Interviewer: The target is the flagellar hook-length control protein FliK from an unclassified Geomicrobium, possibly just one domain of it: MLNYAFSVPRAGTITSISAYFSVTAALSLIGSSVTVNAQLFSSSTPNNTFTAIPGASVNLPPLTGVISLGQTLNNIVSGLSIPVTPQTRLLLVLSATSSGISLANVVEGYASAGISIS

The starting binder is an antibody Fv: VH: QVQLVQSGGEVKKPGASVKVSCKASGYTFTNFGASWVRQAPGQGLEWMGWIDANIDETKYAQKVQGRVSMTIDTHTSTANMELRSLRSDDTAVYYCAKEYAIFFFEGEPVYRVVWGQGTTVTVSS VL: DVVMTQSPLSLPVTLGQPASISCRSSQSVVDIFGYNLLSWFQQRPGQSPRRLIYKASNRASGVPDRFSGSGSGTDFTLKISRVEAEDVGVYYCMQHVQEPPTFGGGTKVEIK

The two are predicted to dock like this:
């Protein structure tokens, strides 16, 4: 997992998740699509064990066809209402999935993401 | 961890239909597609088709065209494959498969293909 | 359809010795970017397949470095530098440069 863990300093509510992906290698998809997802995990104890927060994710627009070097994707989900306690650790994990059984649909890129806590 | 959990094995008579389900467990991907591959006893792997709910596309292998339907229920993260008008040469283990990657701030991404455990379909008189 | 031909069909090997599996395609598996879209899968007895190699020569995550892939165009090789007991199973090549993706017939690796 990416080490984007953050310790929440006070009680709050997670309201949005934003994610961005930049393609670093060209790729031609054969009859399939690839979706990049950002999923939020928490450790409320806190400890080093993280559990996915249901509904706390955002999908980027799907990649299809010929994928160009430097192509970018972004999205945001708003209207979340996920309470957090002080010192809860949050971890944002980016992943990609495809419909094919082939691993040649290896999408390479840089990813970044953020969350809103009020 | 993502796992693909398939429905249990079935024994069918020629002419019947079978429906094999494939549910993603672990954390849920909100856009979903799957590929289907079968393996007759003592034989190699044979691609059957795939479905991609993102682009509303489905493709079937020529050998099963007209007898197969593939669907996705995105609310339950479940892919389904139905094979109709079963024949004895449809006896096989049926697998669903899906690929994914996890991106790291430092280091190479992890790229994986996840296969279901397989569903044995036996077609006999 | 692209026909994938593997040889040998059966490969008995002595533990600790090298093994080599050949895969030949009826057409080039090179894509518009020059990548060889050729994968190798391992299926241990009673298990689902797992990927070993992608793009002809890249090891998948968690695959031991005794496995290597080579070749280009239409001729490809999977090598195991030192066969271990856990390497018993059937190995398949697969192309995905064209629809439909197609598998080779498989090579059964056994310990003799």
């Amino acid at each position: 997992m990416l080490n984007y863990a953050f310790s929440v300093p006070r009680a709050g509510t997670i309201t949005s998740i934003s994610a961005y992906f930049s393609v670093t290698a060209a790729l031609s998809l054969i009859g399939s699509s690839v979706t990049v997802n950002a999923q939020l995990f928490s450790s409320s104890t806190p400890n080093n064990t993280f559990t996915a927060i249901p509904g706390a994710s955002v999908n980027l627009p799907p990649l299809t066809g010929v994928i160009s070097l430097g192509q970018t994707l972004n999205n945001i989900v708003s209207g979340l209402s996920i309470p957090v306690t002080p010192q809860t650790r949050l971890l944002l994990v980016l992943s990609a999935t495809s419909s094919g059984i082939s691993l040649a649909n290896v999408v390479e890129g840089y990813a970044s993401a953020g969350i809103s806590i009020s | 961890q993502v796992q693909l959990v398939q429905s249990g094995g079935e024994v069918k008579k020629p002419g019947a239909s079978v429906k094999v389900s494939c549910k993603a467990s672990g954390y849920t991907f909100t856009n979903f597609g799957a590929s289907w591959v079968r393996q007759a006893p003592g034989q190699g792997l044979e691609w059957m088709g795939w479905i991609d709910a993102n682009i509303d596309e489905t493709k079937y292998a020529q050998k099963v065209q007209g007898r197969v339907s593939m669907t996705i229920d995105t609310h339950t993260s479940t892919a389904n494959m139905e094979l109709r008008s079963l024949r004895s040469d449809d006896t096989a283990v049926y697998y669903c498969a899906k690929e994914y990657a996890i991106f790291f701030f430092e280091g190479e991404p992890v790229y994986r293909v996840v296969w279901g455990q397989g569903t044995t379909v036996t077609v006999s008189s | 359809d692209v026909v994938m031909t593997q040889s040998p069909l059966s490969l008995p090997v002595t533990l600790g010795q090298p093994a080599s599996i050949s895969c030949r395609s009826s057409q080039s598996v090179v894509d518009i970017f020059g990548y060889n879209l050729l994968s190798w899968f391992q299926q241990r007895p009673g298990q689902s397949p797992r990927r070993l190699i992608y793009k002809a020569s890249n090891r998948a995550s968690g695959v031991p470095d005794r496995f290597s892939g080579s070749g280009s165009g239409t001729d490809f090789t999977l090598k195991i530098s030192r066969v271990e007991a856990e390497d018993v199973g059937v190995y398949y090549c697969m192309q995905h440069v064209q629809e439909p993706p197609t598998f080779g017939g498989g090579t059964k690796v056994e310990i003799k």

How does it sit?

Designer: Every structure and outcome here is computed, not measured. Numbering runs sequentially along each chain, with H: for heavy and L: for light; residues without a prefix are the target's. CDR-H3 lies along the target's Leu94 to Ser98 stretch, pairing backbone to backbone. CDR-H2 meets the Gly31 to Thr35 segment, while the light chain touches Ala26 to Ser28 and the loop around Leu103.

Interviewer: H:Phe103, in CDR-H3, packs against Phe21, Leu94, Ser95, Ala96 and Val107, and pairs its backbone with Leu94. Does H:F103A reduce affinity?

Designer: Yes, predicted affinity decreases. The alanine has no reliable placement, so its contacts are uncertain. A methyl group probably cannot replace a ring across this largely hydrophobic patch.

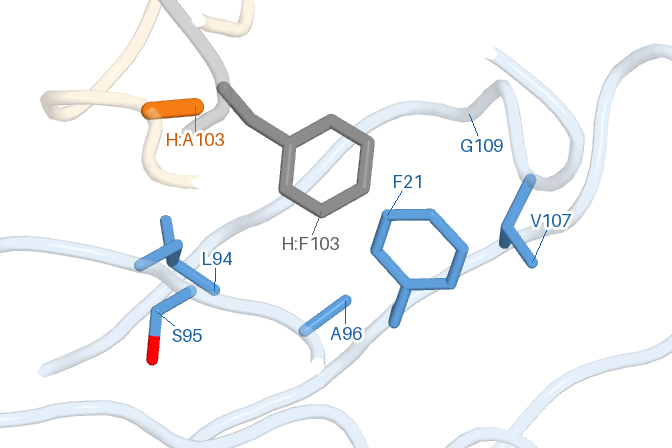
H:F103A near Phe21, Leu94 and Val107, with the old side chain gray, the new one orange and target residues blue. Only one of the repeated predictions is pictured each time, with dashes for its possible hydrogen bonds; only those that persist from model to model count as bonds in the text.

Interviewer: H:Ile55, in CDR-H2, only brushes Ser32, Ser33 and Thr64. After H:I55F, how well does the antibody bind?

Designer: Less well, by prediction. The ring reaches Pro62 and Thr64, while H:Lys98 loses its packing on Thr97. The extra bulk may shift the fit, though the contacts give no clear cause.

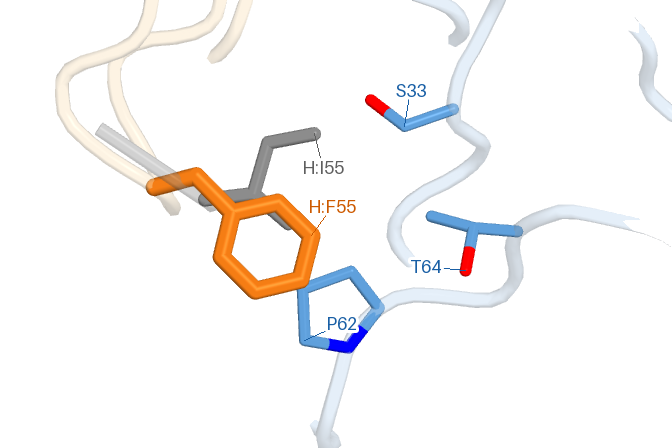
H:I55F near Ser33, Pro62 and Thr64, with the old binder overlaid on the new pose.

Interviewer: H:Thr30, in CDR-H1, grazes Asn37 and Asn59. Is H:T30A neutral for binding?

Designer: Yes, it is predicted to be about neutral. Alanine just reaches Thr97, and the threonine apparently contributes little in this pose. The starting sequence remains the working design.

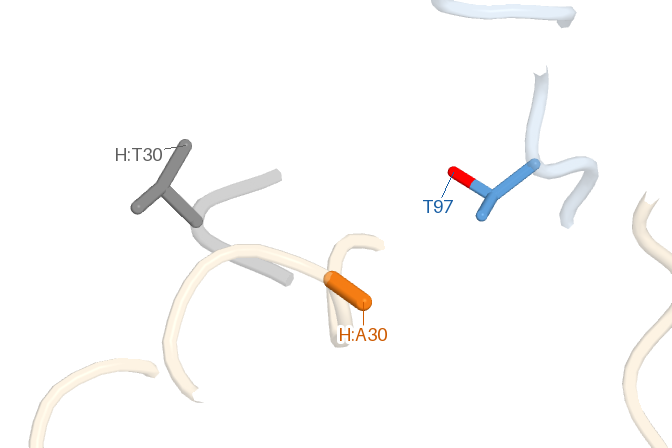
H:T30A near Thr97, with the old binder overlaid on the new pose.

Interviewer: Framework residue L:Tyr54 rests on Val106. Does L:Y54F favour or disfavour binding?

Designer: Neither, in the model, so tyrosine stays. Phenylalanine packs against Ala104 and Val106, which suggests the hydroxyl is dispensable against these nonpolar neighbours.

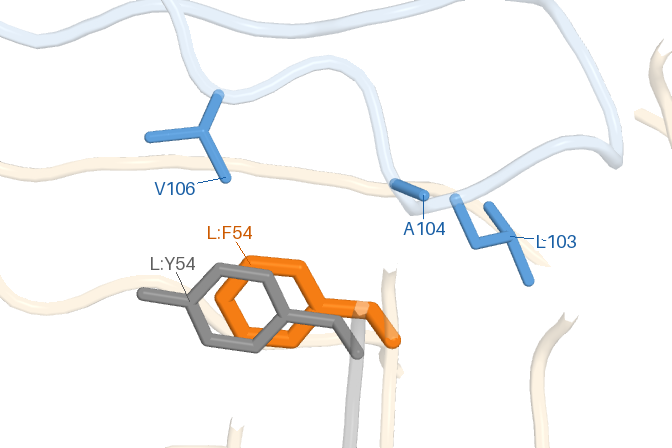
L:Y54F beside Leu103, Ala104 and Val106.

Interviewer: H:Ile102, in CDR-H3, lightly touches Val93, Leu94 and Ser95. Does H:I102T reduce affinity?

Designer: No, computed affinity seems steady, and the change is not kept. Threonine makes the same faint contacts. Both residues are beta-branched and suit an extended backbone, which may matter more here than hydrophobicity.

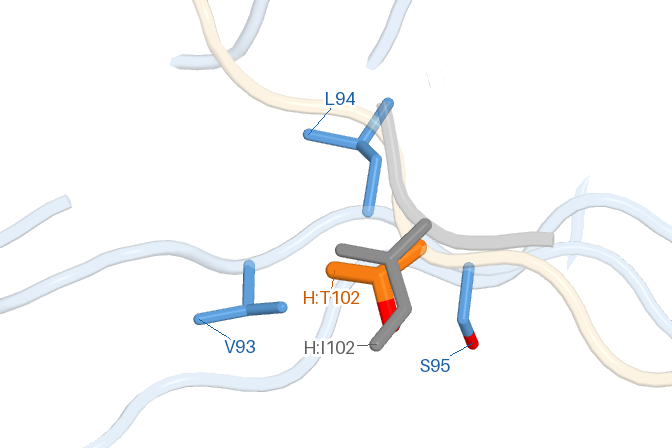
H:I102T alongside Val93, Leu94 and Ser95.

Interviewer: H:Ser35, in CDR-H1, sits just within reach of Gly100 and Ile101. How does the design bind after H:S35M?

Designer: It is expected to bind about as well as before. Methionine packs on Ile101, so there seems to be room for it, but the contact brings no clear gain. Serine stays.

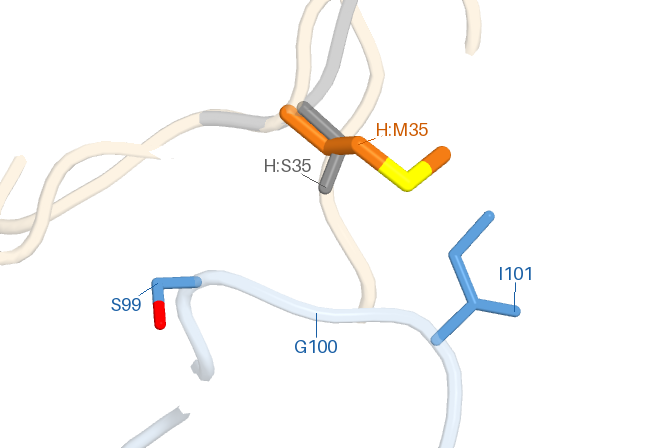
H:S35M near Ser99, Gly100 and Ile101.

Interviewer: H:Lys98, at the base of CDR-H3, packs on Thr97 and hydrogen-bonds to the Ser98 backbone. Is H:K98G neutral?

Designer: No, it is predicted to be detrimental. Glycine makes no lasting contact with the target. Losing the hydrogen bond may hurt, and glycine may also loosen the loop.

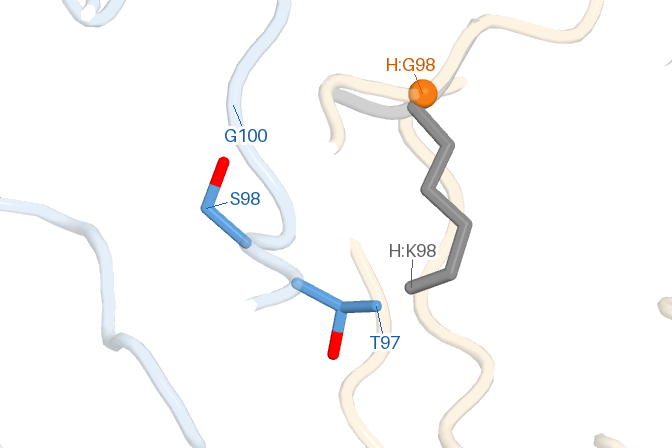
H:K98G near Thr97, Ser98 and Gly100.

Interviewer: H:Trp50, in CDR-H2, lies against Gly31. Does H:W50Q favour or disfavour binding?

Designer: It favours binding in the prediction, and this becomes the working design. Glutamine hydrogen-bonds to the Gly31 backbone. H:Asp52 and H:Ile55 now pack on Ser32, and the H:Glu99 backbone bonds to Thr97, although H:Lys98 loses its packing there. A slimmer, polar side chain probably fits better against a glycine- and serine-rich loop whose backbone is exposed.

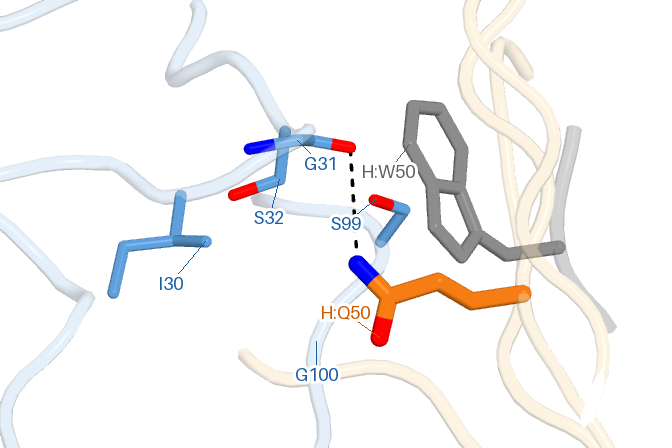
H:W50Q near Gly31, Ser32 and Ser99.

Interviewer: H:Gly33, in CDR-H1, has only a glancing contact with Ser99. Does H:G33D reduce affinity?

Designer: Yes, modelled affinity decreases. Aspartate packs on Ser98 and Ser99 and bonds to the Ser99 backbone, but the new bond from H:Glu99 to Thr97 disappears. Crowding a charge into this spot may cost more than the added contacts return.

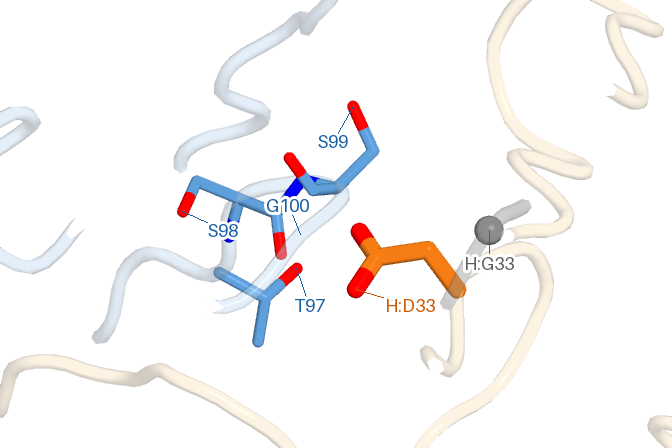
H:G33D near Thr97, Ser98 and Ser99.

Interviewer: H:Glu99, in CDR-H3, now bonds through its backbone to Thr97, Ser98 and Gly100. It also packs on Gly100, Leu103 and Val106 and hydrogen-bonds to the Leu103 backbone. How well does H:E99L bind?

Designer: Probably less well, the model says. Leucine packs on Ser98 and Asn105, but retains only the backbone pairing with Ser98. Despite its hydrophobic side chains, this target loop seems to need a partner for its backbone amides, which a carboxylate supplies and leucine cannot.

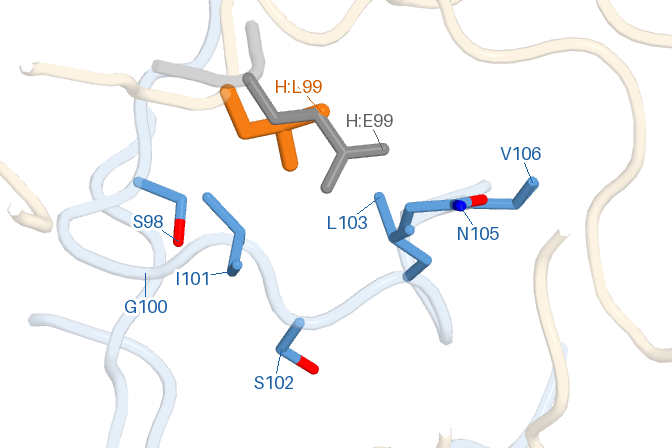
H:E99L near Ser98, Gly100, Leu103 and Asn105.

Interviewer: H:Asp52, in CDR-H2, packs on Ser32, Ser33 and Ser99, bonding to the last two and to the Ser33 backbone. Is H:D52N neutral?

Designer: No, it is computed to be detrimental. Asparagine keeps the bonds to both serine side chains but loses the backbone bond and the Ser32 packing. H:Asn54 also lets go of Ser33. The site likely prefers two accepting oxygens, and asparagine replaces one with a donor.

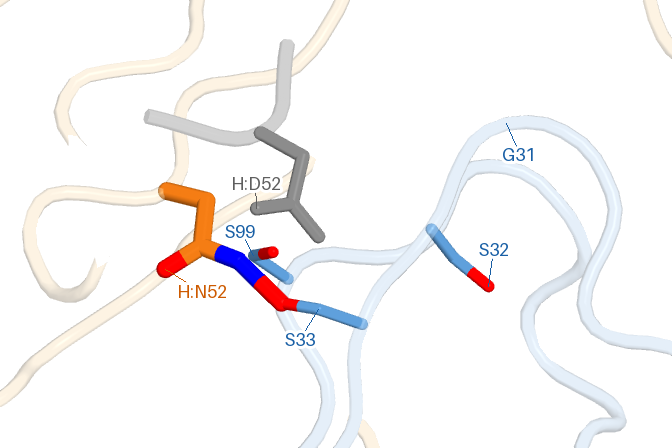
H:D52N among Ser32, Ser33 and Ser99.

Interviewer: H:Tyr111, in CDR-H3, packs on Val106 and Glu108. Does H:Y111W favour or disfavour binding?

Designer: It is predicted to favour binding, and joins H:W50Q in the working design. Tryptophan spans Val34, Ala96, Thr97, Val106 and Val107, and hydrogen-bonds to the Val107 backbone. The larger ring probably fills this mostly nonpolar patch better while offering a donor. CDR-H1 gains bonds too: H:Thr30 to Asn37 and Asn59, and the H:Asn31 backbone to Thr97.

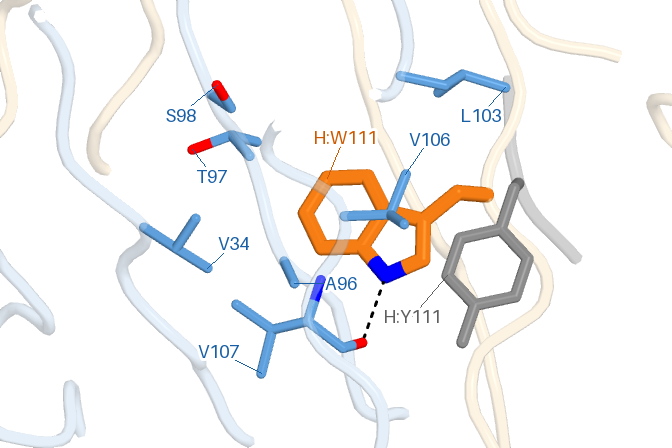
H:Y111W near Val34, Ala96, Thr97, Val106 and Val107.

Interviewer: H:Gln50 bonds to the Gly31 backbone. Does H:Q50W, restoring the original residue, reduce affinity?

Designer: Yes, predicted affinity falls sharply. Tryptophan packs on Ser99 and Gly100 without the Gly31 bond. H:Asp52 loses its bond to the Ser33 backbone, H:Thr30 its bond to Asn37, and H:Asn31 its bond to Thr97. The bulky ring seems to disturb the surrounding polar network, consistent with the earlier preference for glutamine.

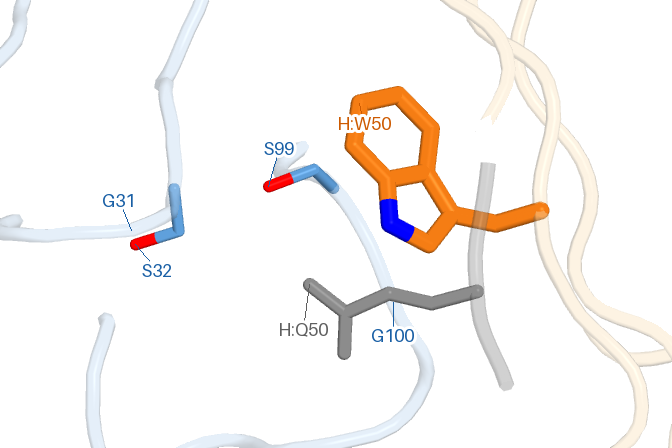
H:Q50W near Gly31, Ser99 and Gly100.

Interviewer: H:Phe105, in CDR-H3, now only skims Tyr4, Leu94 and Ala111 to Ala113. After H:F105A, how well does the antibody bind?

Designer: Better than before, by prediction, so the working design takes this change too. Alanine lightly touches Leu94, Ala111 and Ser112, and H:Asn31 gains a bond to Asn59, while some packing elsewhere is lost. The contacts don't really explain the gain; shedding a poorly packed ring may let the loop settle.

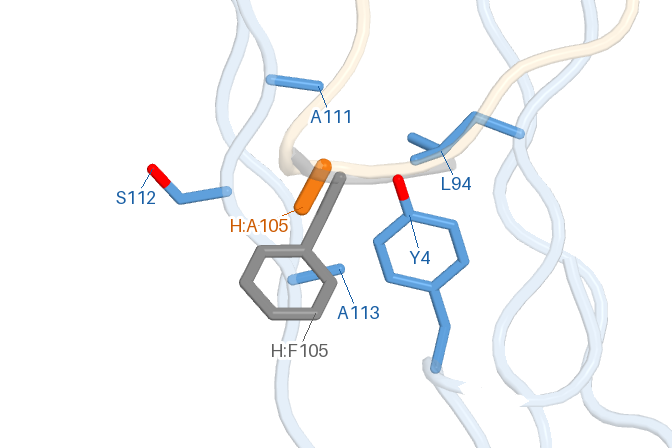
H:F105A near Tyr4, Leu94, Ala111 and Ser112.

Interviewer: In this pose, L:Tyr54 packs on Leu103. Is L:Y54I neutral?

Designer: No, it is modelled as detrimental. Isoleucine contacts Ala104 and Val106 instead, and heavy-chain bonds to Asn59, Ser99 and the Ser33 backbone are lost. Since phenylalanine is tolerated, albeit in the starting design, a flat ring may matter more than hydrophobicity alone.

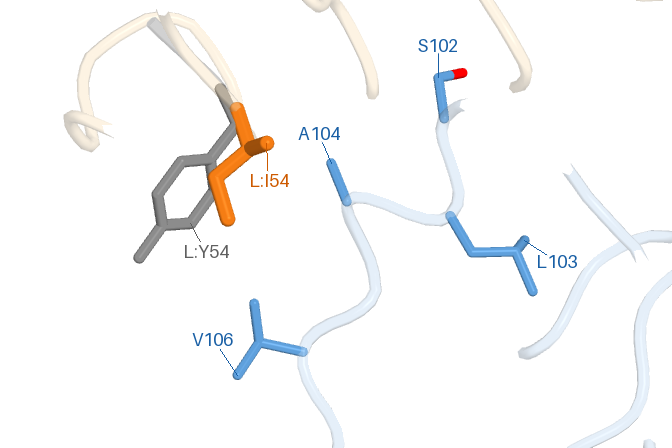
L:Y54I beside Leu103, Ala104 and Val106.

Interviewer: L:Tyr35, in CDR-L1, makes slight contact with Ala26. Does L:Y35N favour or disfavour binding?

Designer: It disfavours binding in the prediction. Asparagine bonds to the Ala26 backbone, but L:Ile32 loses its packing on Ser28, and H:Glu99 loses its Ile101 packing and its bond to the Ser102 backbone. The tyrosine may support its neighbours more than its own contact suggests.

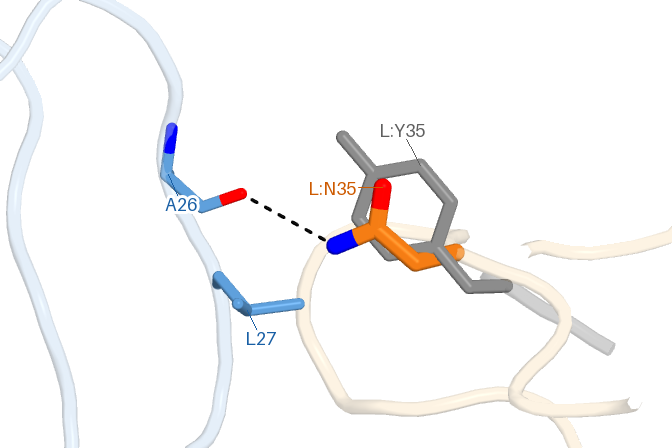
L:Y35N near Ala26 and Leu27.

Interviewer: Which design is best overall?

Designer: The one carrying H:W50Q+H:Y111W+H:F105A. It is predicted to bind far better than the start, with a confidently modelled interface.

Its sequence is: VH: QVQLVQSGGEVKKPGASVKVSCKASGYTFTNFGASWVRQAPGQGLEWMGQIDANIDETKYAQKVQGRVSMTIDTHTSTANMELRSLRSDDTAVYYCAKEYAIFFAEGEPVWRVVWGQGTTVTVSS VL: DVVMTQSPLSLPVTLGQPASISCRSSQSVVDIFGYNLLSWFQQRPGQSPRRLIYKASNRASGVPDRFSGSGSGTDFTLKISRVEAEDVGVYYCMQHVQEPPTFGGGTKVEIK

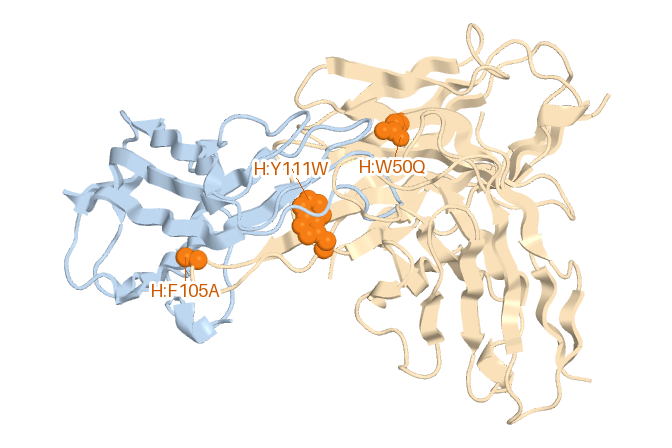
The whole final complex, with the target pale blue, the binder pale orange and the side chains that differ from the start as orange spheres.

Interviewer: What does this target want from a binder?

Designer: The predictions favour a CDR-H3 that pairs its backbone with Leu94, Ala96 and Ser98, anchored by large aromatics: H:Phe103 against Phe21 and Leu94, and H:Trp111 against Val34, Ala96, Val106 and Val107.

The target's loops call for hydrogen-bonding partners. The models prefer H:Gln50 at the Gly31 backbone, the carboxylate of H:Asp52 at Ser33, and that of H:Glu99 at the backbone of Ile101 to Leu103. On the light chain, they favour an aromatic at L:54 beside the Leu103 loop, and tyrosine over asparagine at L:35.

They argue against bulky rings at H:50, H:55 and H:105, aspartate at H:33, glycine at H:98, and replacing either carboxylate with an uncharged lookalike or a hydrophobe. H:30, H:35 and H:102 tolerate the changes tried in the starting design, though H:Thr30 and H:Ser35 both make hydrogen bonds in the final one. Above all, the predictions favour side chains that preserve the surrounding network, since a new contact often comes at the expense of others.